# An antibody Fv against sirohydrochlorin chelatase

The target is sirohydrochlorin chelatase from Saccharicrinis aurantiacus, an enzyme that inserts a metal ion into a tetrapyrrole ring.

Target sequence: MQNTTLIILGHGSKSKNAIEDFNYIVKLVADKNEFKNVAGAHMEIAEPSLQDVVKDLYEKGERDFVIFPYFLYNGMHIRFDIPGILDKLKAEYEGISFDFTAPIGQDPIMADLIVNKVSTHIAAK

Starting Fv: VH: QVQLQQSGPELEKPGASVKISCKASGYNSTLLGANWVKQSHGKSLEWIGLIDTWFGEPSYNQKFRGKATLTVDKSSSTAYMDLLSLTSEDSAVYFCARMTESKGGLDYWGSGTPVTVSS VL: DIELTQSPAIMSASPGEKVTMTCSASSSVSYVHWYQQKSGTSPKRWIYDTSKLASGVPGRFSGSGSGNSYSLTISSVEAEDDATYYCQQFQDEISTFGSGTKVEIK

In silico complex, binder last:
């Protein structure tokens, strides 16, 4: 994965706390040093947008991107809207390539995370 | 420009099955959300279902459950529709059409695949 | 499923006339899309997201509406507008088409 440019894609929010929480996750993933580049982007509302991040990285020479949707469910945005945005970017930027992963909420690790969060909460009472 | 190329006309007997295809072509084009639409001669458009090309998850008009099966080959940007247990009522032109947004508009349409079921 | 009822089924118009056709939904929808189909051809996207004109569609066409009631208007019909127009909606992963309005230009 050292040749992979990863974009972690959030929905977007007006909440500063939500944006900070998202950026923290992006930083934690980047600190794993498993990828060439890791960037956070937003589908709407918050900056930077997916389009802004792709433009910036493309201008720096990146051509091949993996998009990870930071969404709980494989809903309408994941199935239709995000692929549609990527299709438009493919038409706009010569030589660009996208891969698009499944969202968070269908991974067995999520069950472990839930158990850990609940256990920690109960223990802290 | 995205073009949707459909497989050619089919002539089948009652009780047979047929598989028709729809392929996106053009520079950097993808099929995205493939929709299938039936039009019998001189009749209106009837939506059969759709399938997304990233995850291969179909949605069906309940009328066509058990009649139509939708699949996709992501690597070739090709969608397929199998029509099962054909009857004369299945004789129609079958269109594929591309959906790029959850709002549901169909931006490009194939030329249609005629299916004729002889008695 | 949400039913779309188009009215009228058939209409005639002379060049220069204003025509309006309707698409009524059995329950509220967020968007309606319109397609033009000429005999023997594939449908073409004509109006999308209720009111946006597809590329190459003449400015005499407009779309409007919300909720249960949508319309397509041609401000001044031309001979080339002779076609069948279908409305379509997509909600909860299910799409439906109206039965069509056939416009005949005299």
């Amino acid at each position: 994965m050292q040749n992979t440019t990863l974009i972690i894609l959030g929905h977007g929010s007006k909440s500063k706390n939500a944006i900070e929480d998202f950026n923290y996750i992006v930083k934690l993933v980047a600190d794993k040093n498993e990828f060439k580049n890791v960037a956070g982007a937003h589908m709407e509302i918050a900056e930077p947008s997916l389009q802004d991040v792709v433009k910036d990285l493309y201008e720096k020479g990146e051509r091949d991107f993996v998009i990870f949707p930071y969404f709980l469910y494989n809903g309408m945005h994941i199935r239709f809207d995000i692929p549609g945005i990527l299709d438009k970017l493919k038409a706009e930027y010569e030589g660009i390539s996208f891969d698009f992963t499944a969202p968070i909420g269908q991974d067995p690790i999520m069950a472990d995370l839930i158990v850990n969060k609940v256990s920690t909460h109960i223990a802290a009472k | 420009q995205v073009q949707l190329q459909q497989s050619g006309p089919e002539l089948e007997k009652p009780g047979a099955s047929v598989k028709i295809s729809c392929k996106a072509s053009g520079y950097n084009s993808t099929l995205l959300g493939a929709n299938w639409v039936k039009q019998s001669h001189g009749k209106s458009l009837e939506w059969i279902g759709l399938i997304d090309t990233w995850f291969g998850e179909p949605s069906y008009n309940q009328k066509f459950r058990g009649k139509a099966t939708l699949t996709v080959d992501k690597s070739s940007s090709t969608a397929y529709m199998d029509l099962l247990s054909l009857t004369s009522e299945d004789s129609a032109v079958y269109f594929c059409a591309r959906m790029t947004e959850s709002k549901g508009g169909l931006d490009y349409w194939g030329s249609g695949t005629p299916v004729t079921v002889s008695s | 499923d949400i039913e779309l009822t188009q009215s009228p089924a058939i209409m005639s118009a002379s060049p220069g006339e204003k025509v309006t056709m309707t698409c009524s939904a059995s329950s509220s929808v967020s968007y309606v899309h319109w397609y033009q189909q000429k005999s023997g051809t594939s449908p073409k996207r004509w109006i999308y997201d209720t009111s946006k004109l597809a590329s190459g569609v003449p400015g005499r066409f407009s779309g409007s509406g919300s909720g249960n009631s949508y319309s397509l208007t041609i401000s001044s019909v031309e001979a080339e507008d002779d076609a069948t127009y279908y409305c379509q909606q997509f909600q909860d992963e299910i799409s439906t088409f109206g039965s069509g309005t056939k416009v005949e230009i005299k």

The site is mostly helical, presenting hydrophobic M76, I78, F80, P83 and A91 among charged R79, D81, D87, K88 and K90. Strand residue F100 and loop residues N74, T101 and A102 adjoin it. Binder residues are marked VH or VL and numbered sequentially along each chain; unmarked residues belong to the target.

All structures and binding effects described here are computed, and none is measured. Each variant is compared with the parent sequence, the best design up to that point.

## Contacts along the helical face

VH T30->N/L50->Y/T100->I is predicted to bind worse. In the parent sequence, VH T30 hydrogen-bonds to D87, VH L50 packs against F80, and VH T100 grazes F80, D81 and G84. The variant has no reliable modelled placement, so its contacts cannot explain the decline, and it is discarded.

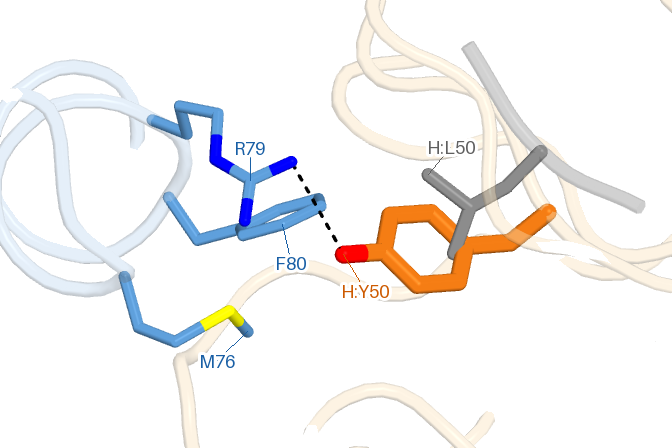
VH L50->Y near target M76, R79 and F80, with the old side chain gray, the new one orange and target residues blue. Only one of the repeated predictions is pictured each time, with dashes for its possible hydrogen bonds; a bond that most other predictions lack is treated as absent in the text.

VL E93->D leaves predicted affinity about the same. The shorter acid keeps the salt bridge to R79 but gives up packing on M76, which suggests that charge matters more than length here. Meanwhile, VH W54 trades contact with P83 for a hydrogen bond to the F100 backbone. The parent sequence stays.

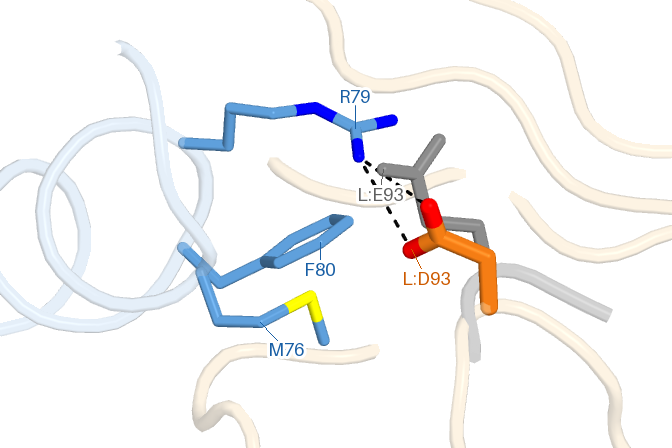
VL E93->D beside target M76, R79 and F80.

With VH E57->S, predicted binding is also essentially unchanged. Serine preserves the backbone hydrogen bond to R79 and loses the bond to N74, while VH W54 again leaves P83. The glutamate side chain appears dispensable, but the swap brings no gain and is not adopted.

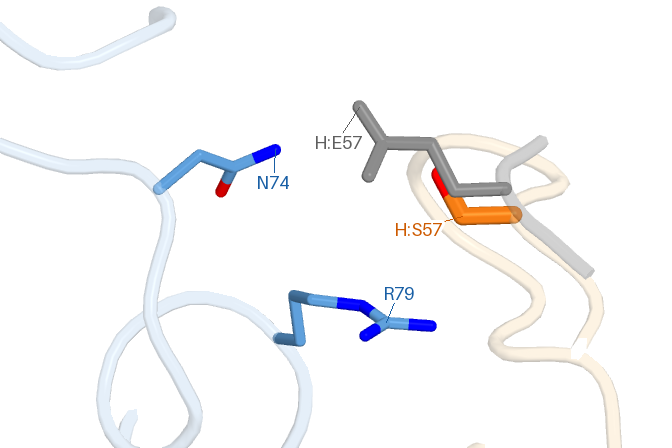
VH E57->S beside target N74 and R79.

For VH N28->R/L32->Q/S102->T, predicted affinity decreases. The original residues pack on K90 (VH N28), cover P83 and D87 (VH L32), and touch M76 while hydrogen-bonding to D81 (VH S102). The new complex is too uncertain to show which swap is costly, and none is kept.

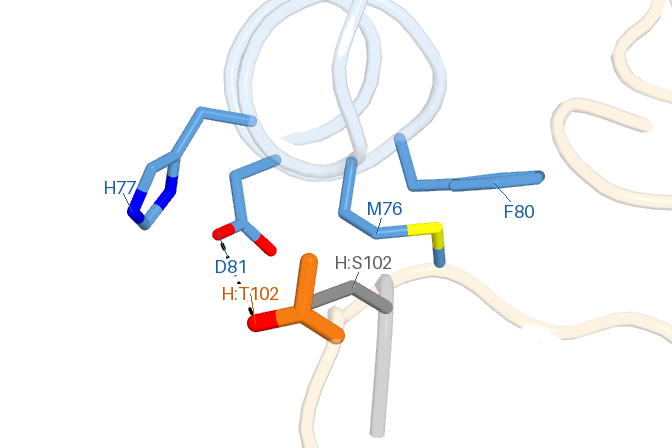
VH S102->T near target M76, H77, F80 and D81.

## CDR-H1 and the tip of CDR-H2

VH N28->T/T100->P is predicted to bind better and becomes the parent sequence. Where asparagine rested on K90, VH T28 packs against D87 and hydrogen-bonds to it, a natural role for a hydroxyl beside a carboxylate. VH P100 only skims F80 and G84, though proline may stiffen CDR-H3. VH W54 exchanges P83 for a bond to the F100 backbone. The two swaps' contributions cannot be separated.

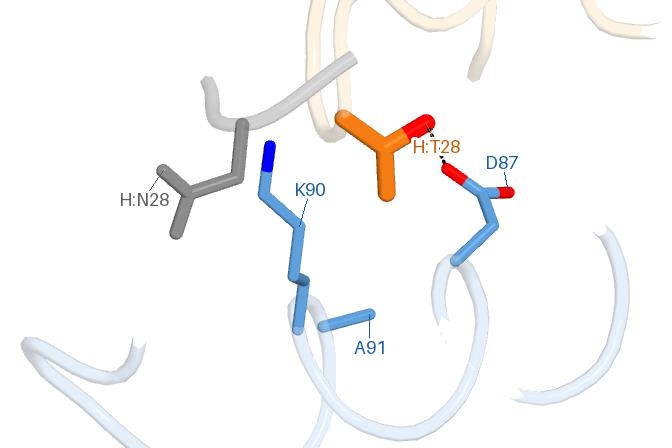
VH N28->T with target D87, K90 and A91.

Predicted affinity increases with VH Y27->R/F55->I, and both swaps are carried forward. VH R27 packs on A91 as tyrosine did. VH I55 keeps N74 and R79 but releases I78 and F100. Its neighbor VH W54 now packs on I78 and T101 and hydrogen-bonds to N74 instead of the F100 backbone, while VH E57 loses its bond to N74. The smaller isoleucine may make room for the tryptophan, although its effect is not isolated.

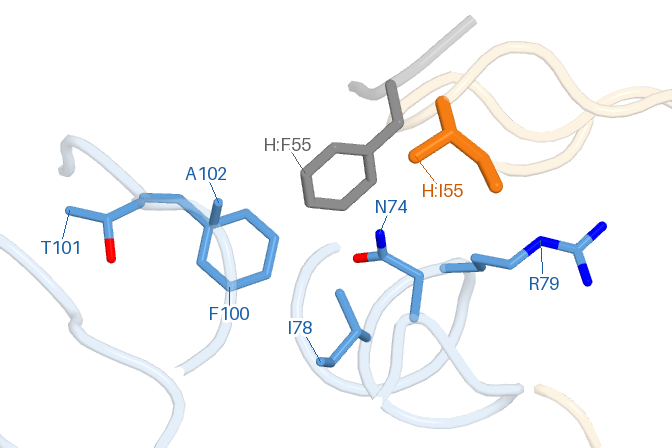
VH F55->I among target N74, I78, R79, F100, T101 and A102.

VH R27->Y/T28->N/P100->E is predicted to bind far worse and is dropped. VH Y27 makes no lasting contact, and VH N28 loses threonine's bond to D87. VH E100 takes over the K88 salt bridge from VH E101, which now lies near the like-charged D81, and VH W54 leaves A102. Both lost contacts and repulsion plausibly contribute.

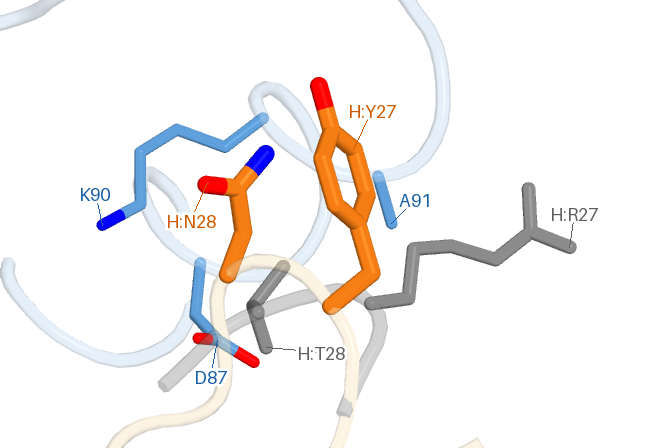
VH T28->N and R27->Y near target D87, K90 and A91.

## Charge and packing around R79, F80 and D81

The single swap VH D52->N makes predicted binding much weaker. Asparagine still packs on R79 and F80, but a hydrogen bond to the R79 backbone replaces the salt bridge. VH W54 also shifts toward P83, losing N74, I78 and T101. Since the side chains are similar in size, the negative charge probably both secures R79 and helps position the loop. Aspartate is retained.

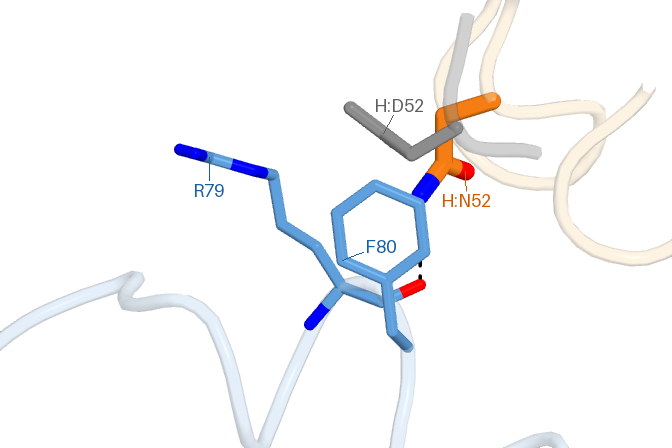
VH D52->N against target R79 and F80.

VH T28->G/M99->G/P100->Y sharply decreases predicted affinity and is rejected. It removes the threonine bonded to D87 and the methionine packed on F80, and puts a large ring where proline scarcely met the target. No dependable binding arrangement emerges, leaving the cause unresolved.

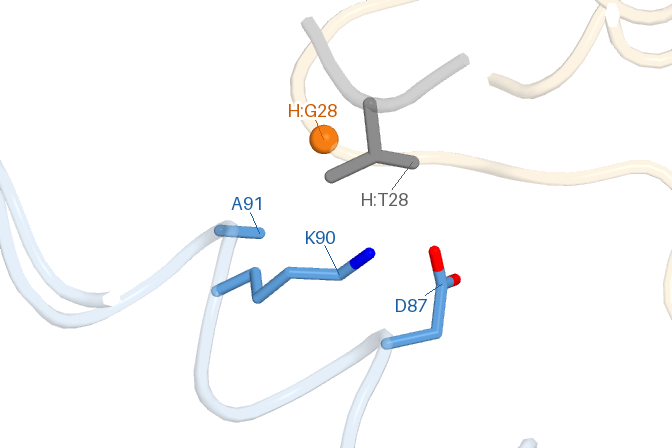
VH T28->G near target D87, K90 and A91.

VH E101->S is predicted to bind better and enters the parent sequence. Glutamate formed a salt bridge with K88, whereas serine only brushes F80 and D81, so the contacts alone do not explain the gain. One possibility is that removing an acid near D81 is worth more than the ion pair, since salt bridges exposed to water often contribute little.

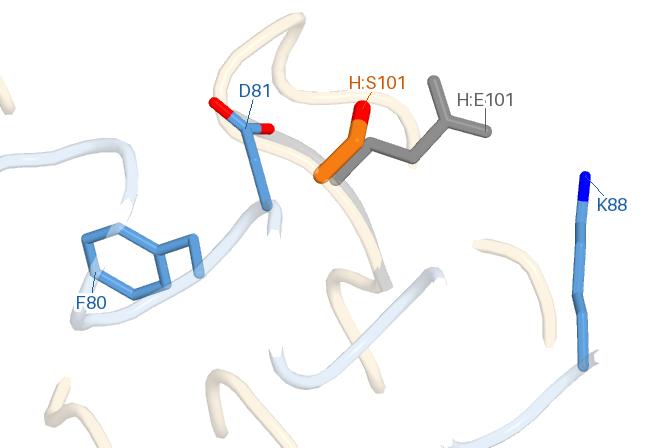
VH E101->S with target F80, D81 and K88.

With VL E93->R, predicted binding is weaker. Arginine still packs on M76 but places a positive charge next to R79, where glutamate made a salt bridge. Together with the tolerated aspartate, this points to a preference for negative charge, and glutamate stays.

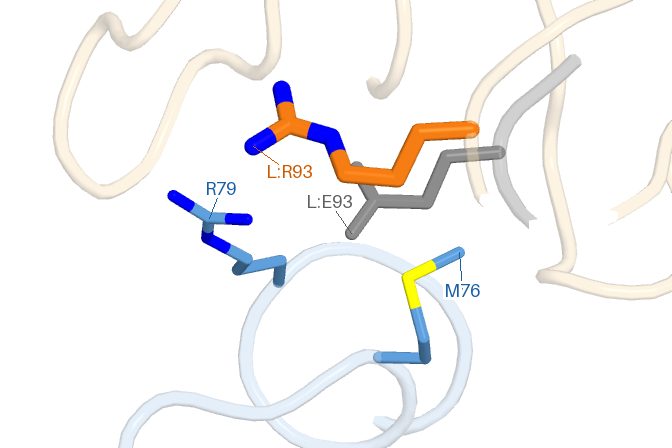
VL E93->R beside target M76 and R79.

## Side-chain shape across the VH loops

VH T28->I is inferior by the computed score and is not kept. Isoleucine shares threonine's branching and still packs on A91, but loses both the hydrogen bond and the packing with D87. A larger, nonpolar group seems a poor partner for that carboxylate.

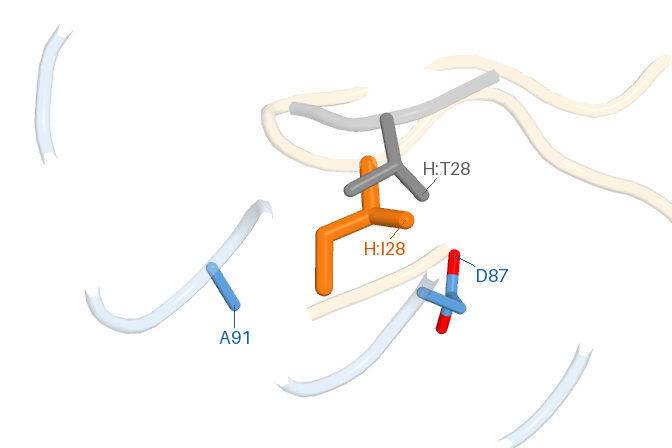
VH T28->I with target D87 and A91.

Predicted affinity decreases greatly for VH D52->Q/I55->T, so the parent sequence stands. Glutamine, like asparagine, bonds to the R79 backbone but cannot form the salt bridge. VH T55 loses isoleucine's packing on N74 and R79, and VH W54 leaves N74, I78 and R79. A new contact between VL F90 and F80 evidently does not compensate.

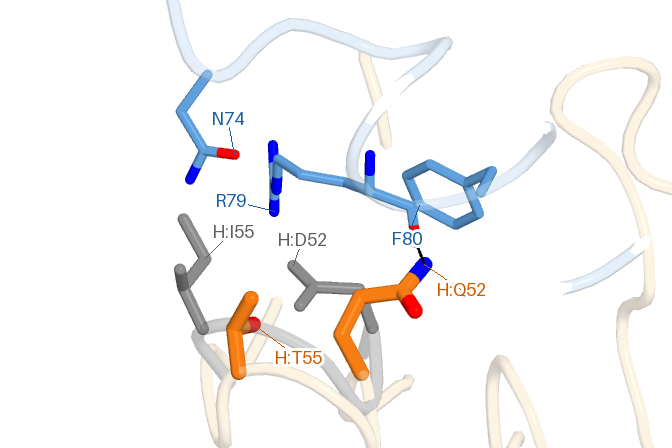
VH D52->Q and I55->T near target N74, R79 and F80.

VH L50->I/D52->K is predicted to bind much worse and is discarded. VH I50 still packs on F80, as does VH K52, but the lysine loses all contact with R79. VH W54 moves from N74, I78 and R79 to F80 and P83, and VH S102 gains contact with F80. The result fits a need for an acid at VH position 52, though the other swap may contribute.

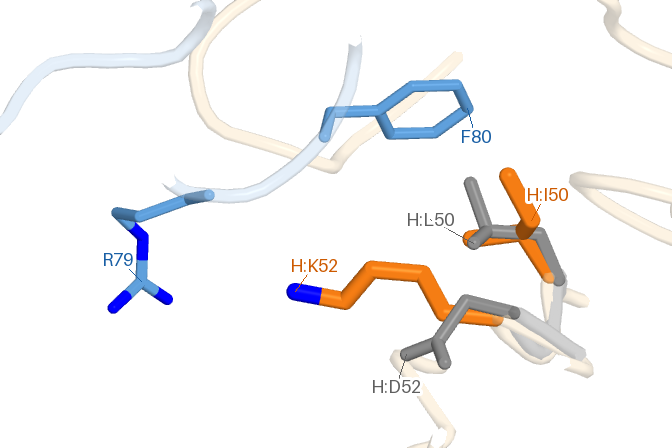
VH D52->K and L50->I at target R79 and F80, with the old binder superimposed on the new pose.

For VH I55->L/S102->N, predicted binding is weaker, and neither swap is adopted. Leucine keeps the packing on N74 and R79. Asparagine keeps serine's contact with M76 and its hydrogen bonding to D81, and adds packing on D81. These contacts offer no clear reason for the decline.

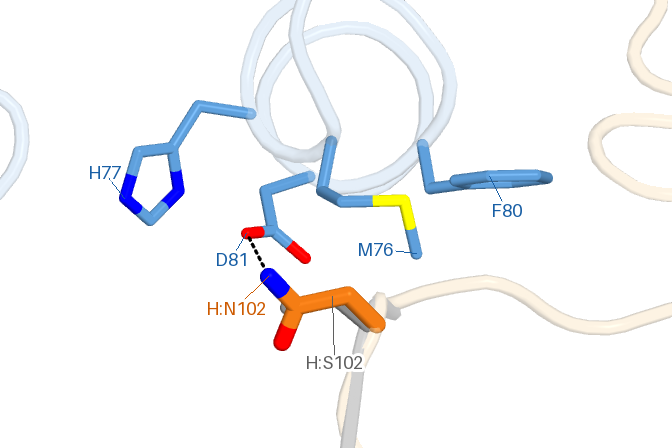
VH S102->N with target M76, H77, F80 and D81.

VH R27->Y/I55->F, which restores two starting residues, is predicted to bind worse. Tyrosine packs on A91, whereas the parent's arginine only grazes E94. Phenylalanine regains I78 and F100, but VH W54 loses N74, I78 and R79. This supports the inference that the two rings compete for one patch, and the parent sequence is retained.

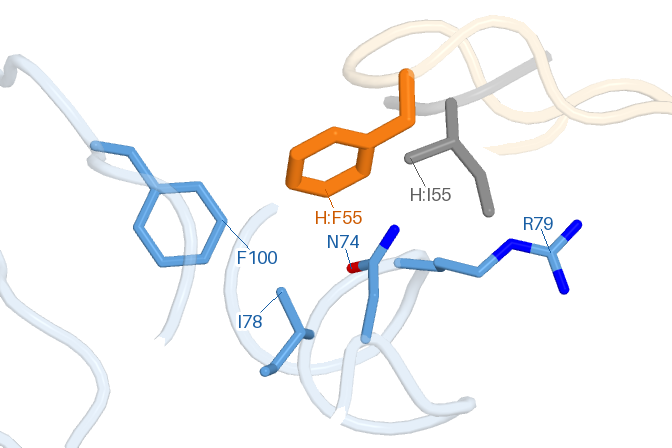
VH I55->F among target N74, I78, R79 and F100.

With VH T28->G/L32->I/G56->K, predicted affinity increases, and all three swaps are kept. Glycine gives up threonine's bond to D87, while VH I32 packs on F80 and P83 in place of leucine's P83, G84 and D87. VH position 56 makes no persistent contact before or after. Elsewhere, VH R27 packs on A91, VH W54 packs on N74 and VH S101 bonds to D81, while VH E57 loses the packing and salt bridge it had by now formed with R79. Better hydrophobic coverage of F80 may help, but no single swap can be credited.

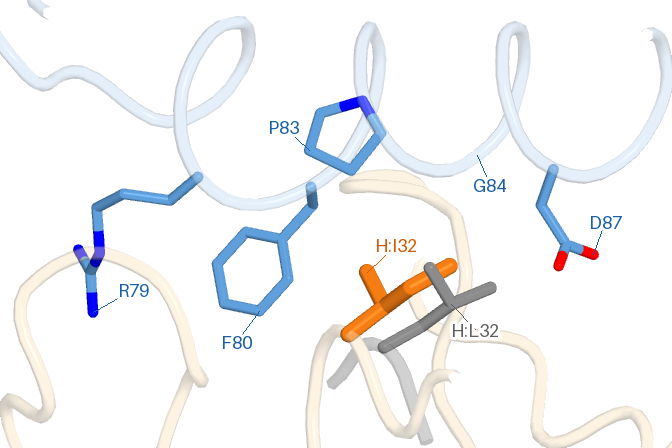
VH L32->I beside target R79, F80, P83, G84 and D87.

## The assembled interface

The best design carries VH Y27->R/N28->G/L32->I/F55->I/G56->K/T100->P/E101->S, with VL unchanged. It is predicted to bind far better than the starting Fv, and its interface is modelled with confidence.

Final Fv: VH: QVQLQQSGPELEKPGASVKISCKASGRGSTLIGANWVKQSHGKSLEWIGLIDTWIKEPSYNQKFRGKATLTVDKSSSTAYMDLLSLTSEDSAVYFCARMPSSKGGLDYWGSGTPVTVSS VL: DIELTQSPAIMSASPGEKVTMTCSASSSVSYVHWYQQKSGTSPKRWIYDTSKLASGVPGRFSGSGSGNSYSLTISSVEAEDDATYYCQQFQDEISTFGSGTKVEIK

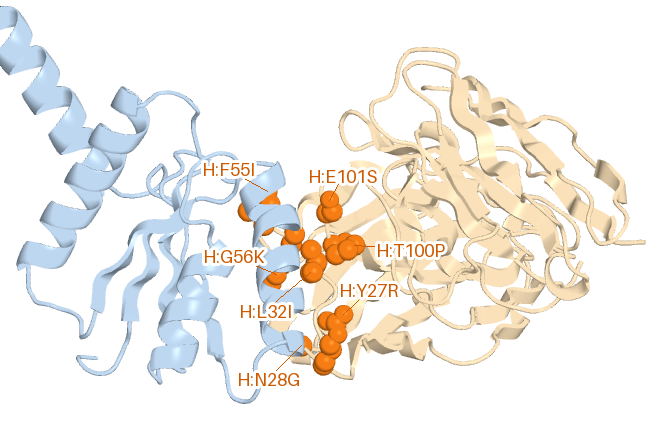
The final complex, with the target pale blue, the binder pale orange and side chains that differ from the start as orange spheres.

The predictions favor acids facing R79: aspartate at VH 52 above all, and glutamate or aspartate at VL 93. Hydrophobic side chains cover the neighboring surface, with VH I32, L50 and M99 on F80 and VL F90 on M76. VH W54 spans N74, I78, R79 and F100 to A102, and appears best accompanied by isoleucine at VH 55. Serines at VH 101 and 102 supply small hydrogen-bonding groups for D81, and VH R98 pairs with D87. These hydrophobic contacts and VH R98 are features of the model that no single swap tests.

The edge appears more adaptable: VH 57 tolerates serine, the K88 salt bridge is expendable, and both threonine and glycine at VH 28 occur in improved variants. The predictions argue against neutral amides or lysine at VH 52, positive charge at VL 93, an acid near D81, isoleucine at VH 28, and changes that draw VH W54 away from N74 and I78.